Designing a nanobody against a bacterial DUF3892 domain-containing protein

The target, a DUF3892 domain-containing protein, has this sequence: MVSEVGGVFMRYITQIHLEGGALHEHIARLRWKEGNVVGEASCEELVHWVKSGGDARVETRPTDVRIEVIDARPPYLRTKANGVLTDNLLELPRF

The starting nanobody has this sequence: QVQLVESGGGMVQPGGSLRLSCAASGFTFRNSIMSWVRRAPGKGPEWVSVILPRGGTTSYADSVEGRFTISRDNAKNTLYLQMNSLKPEDTALYYCARHEYGEEPDKKYWGQGTQVTVSS

Predicted structure:
């Protein structure tokens, strides 16, 4: 039996894969790290995970910026700092 | 109220160069993601290039990467596209586009376009 651990782990998004354009809605896949674990997911999978309470961020100075789901059709991901939407995902290295 | 005016198009031979400009007004240019989009005869719009507000991050369609360079001058509210090594397949009407991110992702503003024709 696999149970969900109650601790909160932060996924740091490290790379993005764009398809069909270079705007936030064109992010198709994302790579992340969580401690020593690395992963890759579709935008749809990560959207679902964030909506379920997952904590995803982009590492930046002076503080990390949190990723939020934008309720569009389809939903997409965007960073937000101090109440303002920002473009840190689009600044990440591509794969 | 948003205005985007493209210029700098023309007729050139294959291998030639052109520099497109887009004059922007009616919005805070330095805060906007800007792009170039083109429409070839009989075809739908094709994404060409995107530049983020800070100007350091750029992206290109595969068909133009290495030949085209997008840039911006936030002090002059102007977007540029340097087009080198032009090919006949680059023939199109080129549009400057502003992208307003927030609550309405389909809200795009386009200029009237500037024609680029590459032929011998």
């Amino acid at each position: 039996m696999v149970s969900e651990v109650g601790g909160v782990f932060m996924r740091y998004i490290t790379q993005i894969h764009l398809e069909g354009g270079a705007l936030h809605e064109h992010i198709a896949r994302l790579r992340w790290k969580e401690g020593n674990v690395v992963g890759e997911a579709s935008c749809e999978e990560l959207v679902h995970w964030v909506k379920s309470g997952g904590d995803a961020r982009v590492e930046t100075r002076p503080t990390d910026v949190r990723i939020e789901v934008i309720d569009a059709r389809p939903p997409y991901l965007r960073t937000k700092a101090n109440g303002v939407l920002t473009d840190n995902l689009l600044e990440l290295p591509r794969f | 109220q948003v205005q985007l005016v493209e210029s700098g198009g023309g007729m050139v031979q294959p291998g030639g160069s052109l520099r497109l400009s887009c004059a922007a007004s009616g919005f805070t240019f330095r805060n906007s993601i800007m792009s170039w989009v083109r429409r070839a005869p009989g075809k739908g719009p094709e994404w060409v290039s995107v530049i983020l507000p800070r100007g350091g991050t750029t992206s290109y369609a595969d068909s133009v990467e290495g030949r085209f360079t997008i840039s911006r001058d936030n002090a002059k509210n102007t977007l540029y596209l340097q087009m080198n090594s032009l090919k006949p397949e680059d023939t199109a009407l080129y549009y400057c586009a502003r992208h307003e991110y927030g609550e309405e992702p389909d809200k795009k503003y386009w200029g009237q376009g500037t024609q680029v024709t590459v032929s011998s």

The site takes in the target's stretch from Gly20 to His24, strand residues including Tyr76, Arg78 and Lys80, loop residues such as Asp71, Leu85, Asp87 and Arg94, and helical Leu90 and Glu91. Numbering runs sequentially along each chain, and the nanobody's binding loops are called CDR1, CDR2 and CDR3. Every structure and outcome here is a computed prediction, untested by experiment.

1. Would you call histidine 99 to leucine with glycine 102 to phenylalanine, both in CDR3, a gain or a loss for binding? A loss, by prediction. Neither the starting nanobody nor this more hydrophobic variant can be placed reliably on the target, so contacts cannot explain the difference. The start remains the running best.

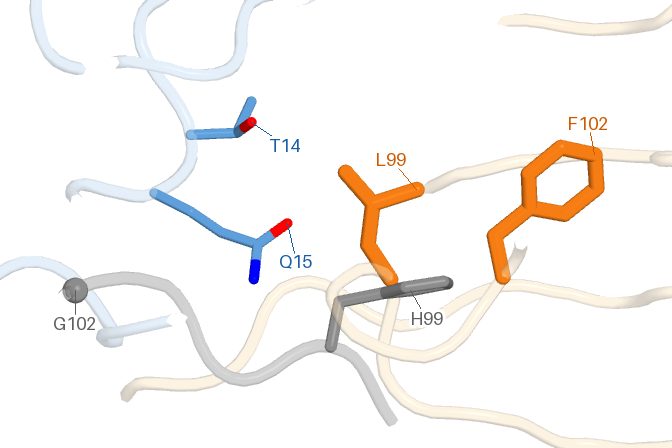
Histidine 99 to leucine and glycine 102 to phenylalanine, with the old binder laid onto the new pose, old side chains gray, new ones orange, and target Thr14 and Gln15 blue. Dashes in these pictures mark polar contacts in a single prediction; the description keeps to bonds found in a majority of the models.

2. Does proline 105 to glycine, in CDR3, sacrifice binding strength? No, predicted strength improves. The nanobody now takes up a credible position, with Gly105 just grazing target Ile70, Ala72 and Tyr76. So little contact suggests that the benefit lies in the backbone, where glycine allows bends that rigid proline forbids. This variant becomes the running best.

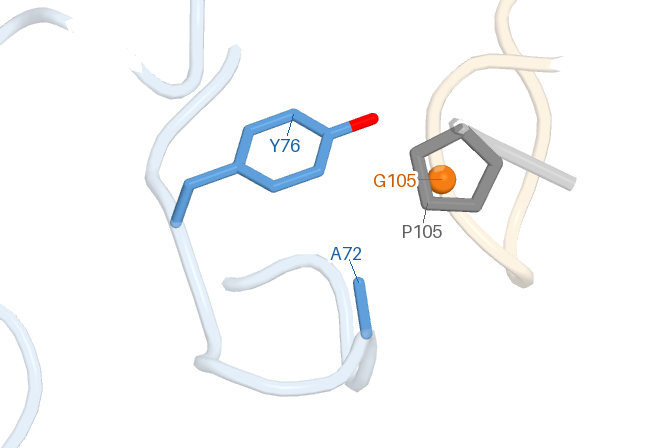
Proline 105 to glycine, beside target Ala72 and Tyr76.

3. Is glycine 105 to threonine deleterious to binding of the target? Yes, it is predicted to be. The light touch on target Ile70, Ala72 and Tyr76 gives way to an uncertain placement of the whole nanobody. Threonine branches close to the backbone and may restrict the turn that CDR3 needs.

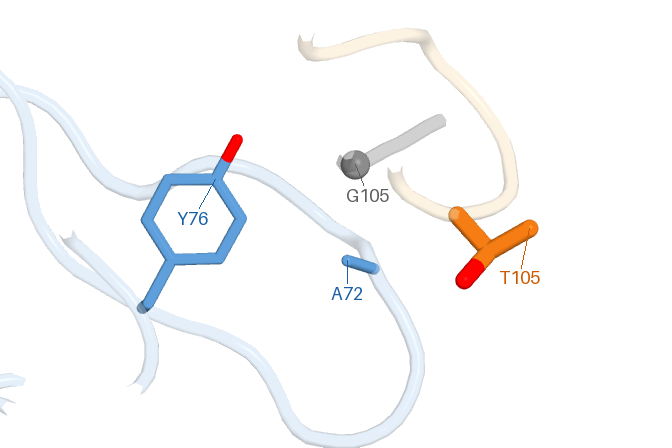
Glycine 105 to threonine, laid onto the earlier pose, with target Ala72 and Tyr76.

4. Is glycine 105 to isoleucine a gain or a loss, in your view? Seemingly a large loss in predicted binding. A hydrophobic side chain might look suited to glycine's neighbours, target Ile70, Ala72 and Tyr76, yet no dependable complex emerges. Bulk and backbone restriction probably outweigh any packing on offer, and Gly105 stays.

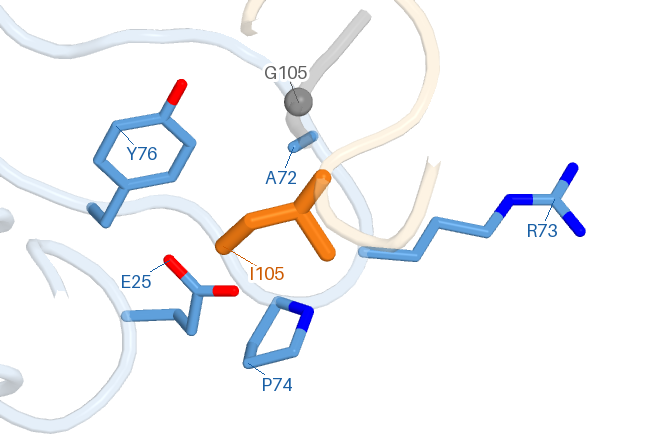
Glycine 105 to isoleucine, with target Glu25, Ala72, Arg73, Pro74 and Tyr76.

5. Does histidine 99 to aspartate, together with tyrosine 101 to tryptophan, sacrifice binding strength? Yes, modelled strength falls sharply. In the running best, CDR3's His99 rests on target Leu23, while its Tyr101 lies against target His24, Tyr76 and Arg78 and hydrogen-bonds to Glu25. The variant has no trustworthy placement. A charge beside leucine could be costly, as could a larger ring, but the two effects cannot be separated.

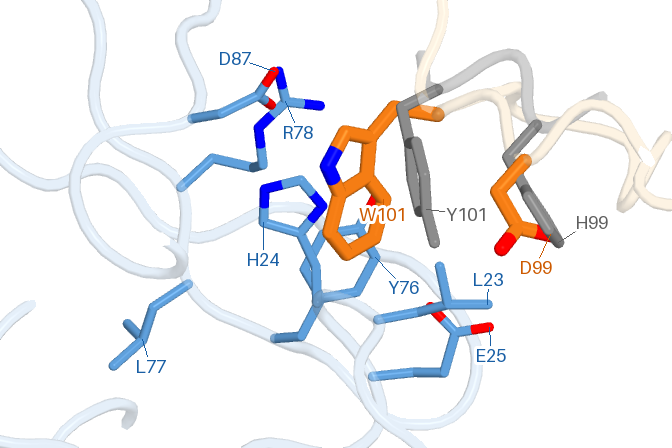
Histidine 99 to aspartate and tyrosine 101 to tryptophan, laid onto the earlier pose, with target Leu23, His24, Glu25, Tyr76 and Arg78.

6. Is valine 50 to tyrosine, in CDR2, deleterious to binding? Yes, severely so in the prediction. Val50 fits against target Ala22 and Leu23, a small hydrophobic side chain on a small hydrophobic patch. With tyrosine the nanobody's position becomes uncertain, plausibly because the ring has no room there.

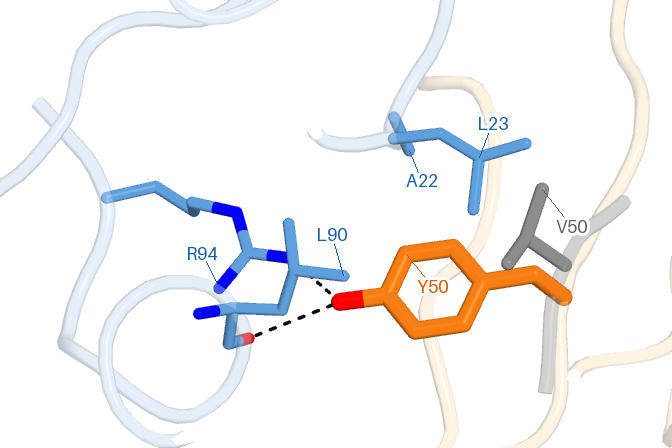
Valine 50 to tyrosine, with target Ala22, Leu23, Leu90 and Arg94.

7. Would you expect a gain or a loss from tyrosine 101 to methionine with lysine 108 to glutamate, both in CDR3? A gain in computed binding, and both carry forward. Met101 gives up tyrosine's contacts with target His24, Glu25 and Tyr76 and lies against Arg78 and Leu85. Lys108 only brushes target Leu23 and Glu25, and its replacement puts a like charge near Glu25, hardly an obvious help. Elsewhere, binder Glu103 gains a backbone-to-backbone hydrogen bond with target Asp71 and a salt bridge with Lys80, while binder Asp106 pairs with target Arg78. The loop seems to settle differently, though neither substitution can be credited alone.

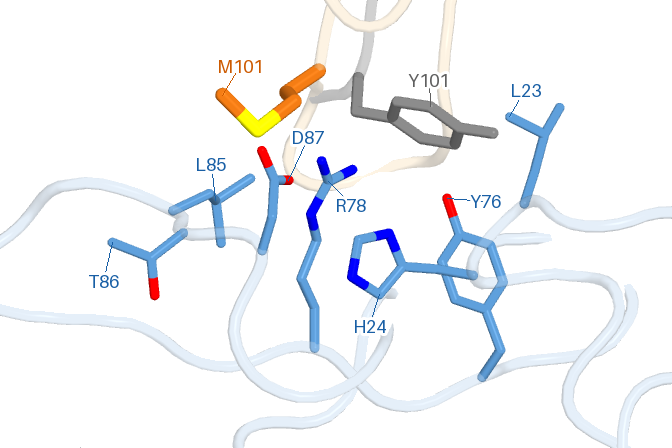
Tyrosine 101 to methionine, with target His24, Tyr76, Arg78 and Leu85.

8. Does arginine 54 to tyrosine in CDR2, with aspartate 106 to glutamine in CDR3, sacrifice binding strength? Yes, a great deal of predicted strength is lost. Binder Arg54 forms a salt bridge with target Glu91, as binder Asp106 does with target Arg78. Neutral replacements can form neither, and no convincing complex remains. Lost charge pairing is a likely cause, although either substitution could dominate.

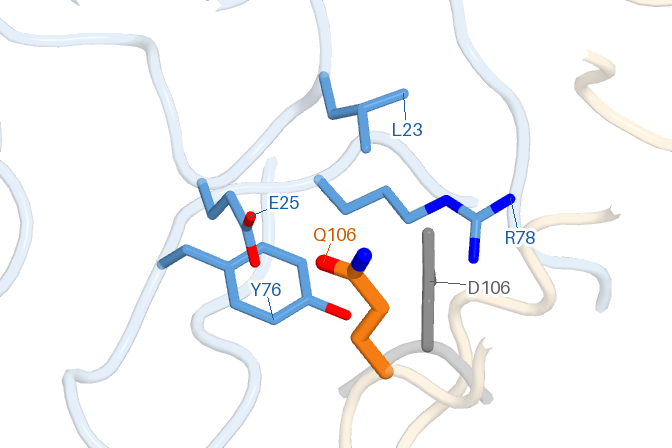
Aspartate 106 to glutamine, with target Leu23, Glu25, Tyr76 and Arg78.

9. Is leucine 52 to tyrosine, in CDR2, deleterious to binding of the target? Yes, the expected harm is large. Leu52 nestles against target Asp87, Leu90 and Glu91, whereas the tyrosine variant finds no reliable seat. A long, rigid ring may fit poorly against this helical part of the site.

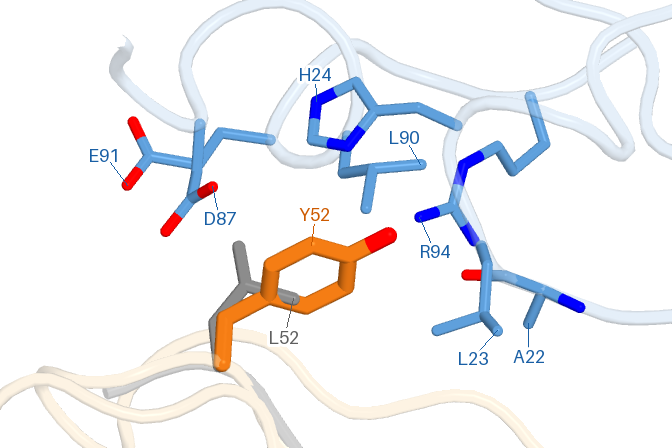
Leucine 52 to tyrosine, laid onto the earlier pose, with target Asp87, Leu90 and Glu91.

10. And leucine 52 to phenylalanine: a gain or a loss, would you say? A large predicted loss. Leucine's fit against target Asp87, Leu90 and Glu91 again gives way to an uncertain complex. Since phenylalanine lacks tyrosine's hydroxyl, the shared trouble is probably the size or flat shape of the ring. The running best keeps Leu52.

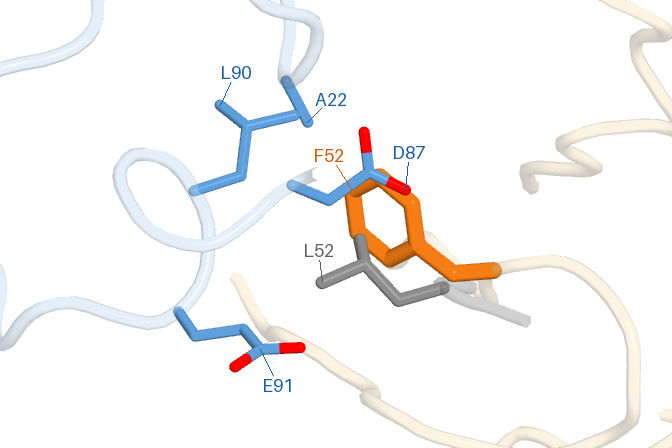
Leucine 52 to phenylalanine, with target Ala22, Asp87, Leu90 and Glu91.

11. Does serine 32 to aspartate in CDR1, with glycine 56 to lysine in CDR2, sacrifice binding strength? No, modelled strength improves, and both enter the running best. Neither position holds a consistent contact with the target before or after, although binder Glu103 now leans on target Leu85. The effect may be indirect, and the contacts do not reveal which substitution matters.

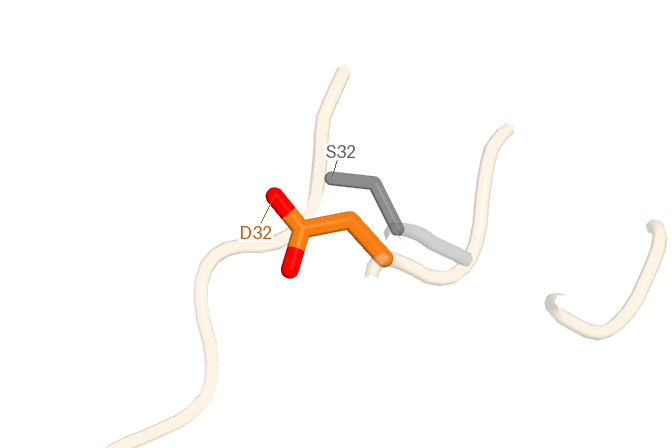
Serine 32 to aspartate, with no target residue near enough to draw.

12. Is methionine 101 to glutamine deleterious to binding? No, it is predicted to be about neutral. Gln101 keeps methionine's contact with target Leu85 but not with Arg78, and binder Leu52 and Pro53 come off target Asp87. A flexible side chain of similar length apparently serves here even when polar. With no clear gain, the running best retains Met101.

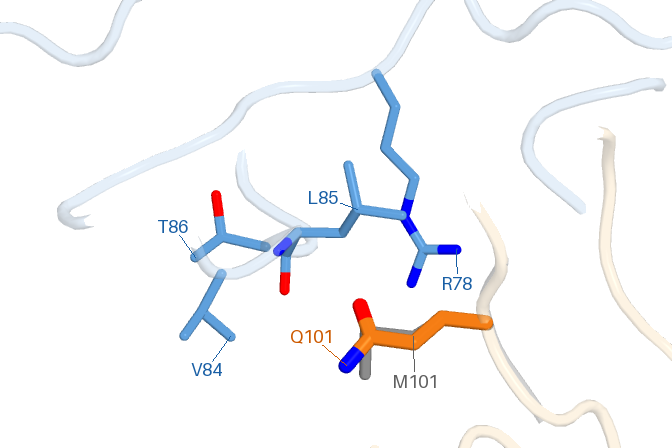
Methionine 101 to glutamine, with target Arg78, Val84, Leu85 and Thr86.

13. Would you judge methionine 101 to tyrosine, which restores the original residue, a gain or a loss? A loss, as computed. Tyrosine leaves target Leu85, lies against His24, Tyr76 and Arg78, and recovers its hydrogen bond to Glu25. Binder Trp47 meets target Gly20, binder Asp106 hydrogen-bonds to target Tyr76, and binder Glu103 escapes the like charge of target Glu68. Binder Leu52 and Pro53 lose target Asp87, but they also do so with glutamine, so contacts alone do not explain the result. This single substitution suggests that a slender, flexible residue suits position 101 better than a ring.

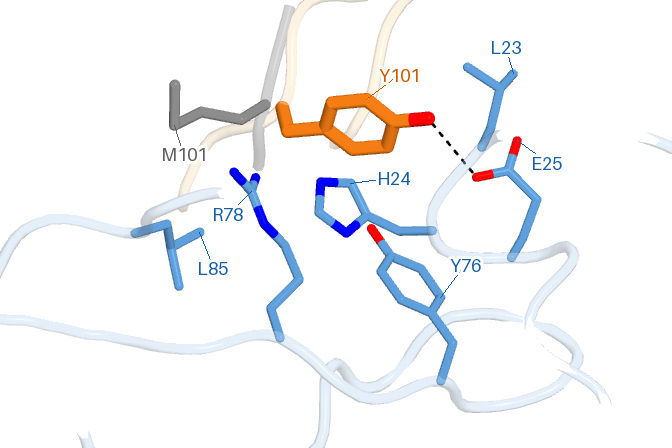
Methionine 101 to tyrosine, with target His24, Glu25, Tyr76, Arg78 and Leu85.

14. Does isoleucine 33 to asparagine, in CDR1, sacrifice binding strength? Yes, predicted strength drops steeply. Ile33 presses against target Asp87, while Asn33 hydrogen-bonds to it and touches target Leu23. Binder Pro53 loses Asp87, and binder Trp47 gains target Gly20. The new hydrogen bond may not repay the cost of taking polar groups out of water and giving up isoleucine's nonpolar bulk.

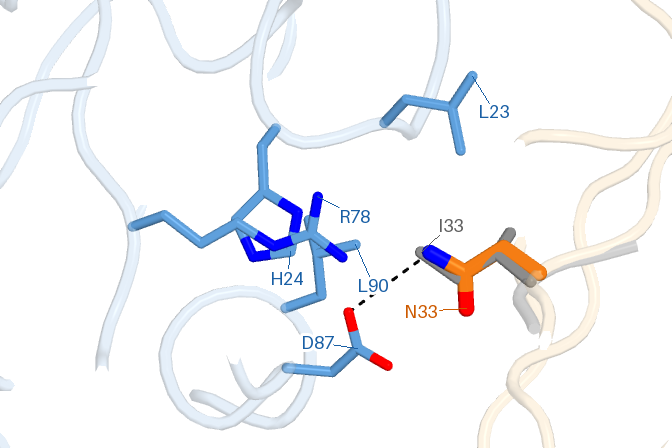
Isoleucine 33 to asparagine, with target Leu23, His24, Arg78, Asp87 and Leu90.

15. Is threonine 57 to glutamine in CDR2, with glutamate 104 to tyrosine in CDR3, deleterious to binding? Yes, according to the prediction. Either residue at 57 only skims target Leu90, Glu91 and Arg94. Tyr104 keeps glutamate's contact with target Asp71 without the like charge, which sounds helpful. However, binder Leu52 and Pro53 lose target Asp87, and binder Glu103 loses target Leu85. Looser packing may contribute, but neither substitution can be blamed alone.

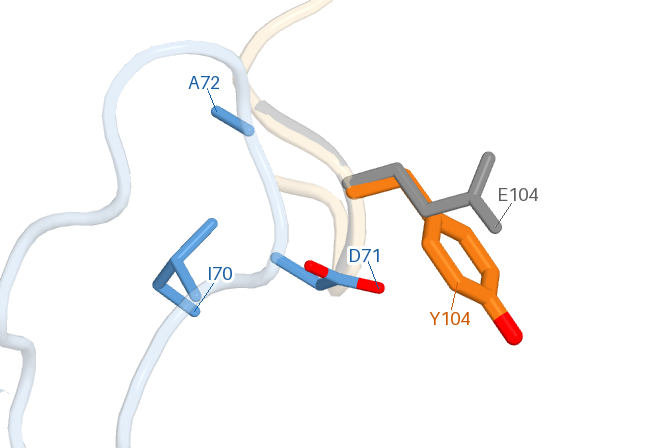
Glutamate 104 to tyrosine, with target Ile70, Asp71 and Ala72.

16. Is glycine 105 to alanine a gain or a loss for binding, in your view? A large predicted loss, from one added methyl group. Ala105 does not maintain glycine's faint contact with target Ile70, Ala72 and Tyr76, and binder Glu103 leaves target Leu85. Binder Glu103 and Glu104 also move clear of like charges on target Glu68 and Asp71, to no evident benefit. Together these changes suggest a loop shape that depends on glycine.

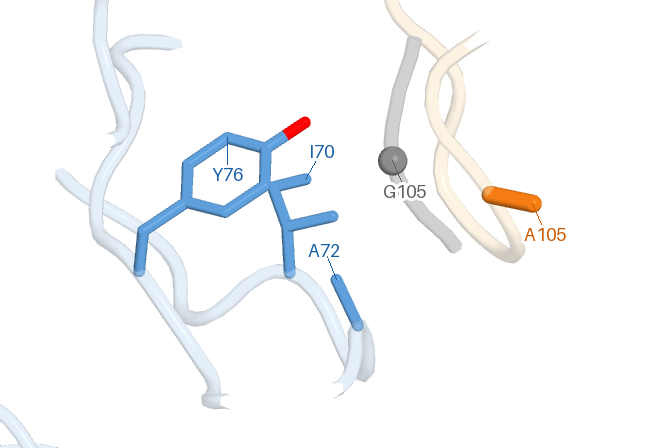
Glycine 105 to alanine, with target Ile70, Ala72 and Tyr76.

The best design overall is variant 11, which differs from the start by Asp32, Lys56, Met101, Gly105 and Glu108. It is predicted to bind far better than the start, with moderate confidence in the modelled interface.

Its sequence is: QVQLVESGGGMVQPGGSLRLSCAASGFTFRNDIMSWVRRAPGKGPEWVSVILPRGKTTSYADSVEGRFTISRDNAKNTLYLQMNSLKPEDTALYYCARHEMGEEGDKEYWGQGTQVTVSS

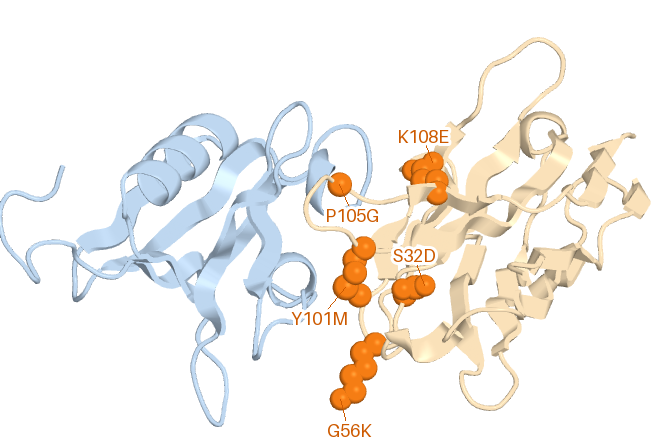
The whole final complex, with the target pale blue, the binder pale orange and side chains that differ from the start as orange spheres.

What, then, does this target want from a binder? The predictions favor compact hydrophobic side chains in CDR1 and CDR2: Ile33 against target Asp87, Val50 against Ala22 and Leu23, and Leu52 against Asp87, Leu90 and Glu91. They also favor keeping the charged partners, with binder Arg54, Glu103 and Asp106 facing target Glu91, Lys80 and Arg78 respectively, although no variant tests one pair alone. Binder His99 on target Leu23, framework Trp47 on target Gly21 and Ala22, binder Pro53 on target Asp87, and a hydrogen bond from binder Ser59 to target Arg94 add to the modelled interface.

In CDR3, the predictions favor glycine at 105 and a flexible side chain, methionine or glutamine, at 101 beside target Leu85. They disfavor aromatic rings at 50 and 52, tyrosine at 101, polar asparagine at 33, and every alternative to glycine tried at 105. An added hydrogen bond or a relieved repulsion does not by itself improve predicted binding here; preserving the close fit and the shape of CDR3 appears to matter more.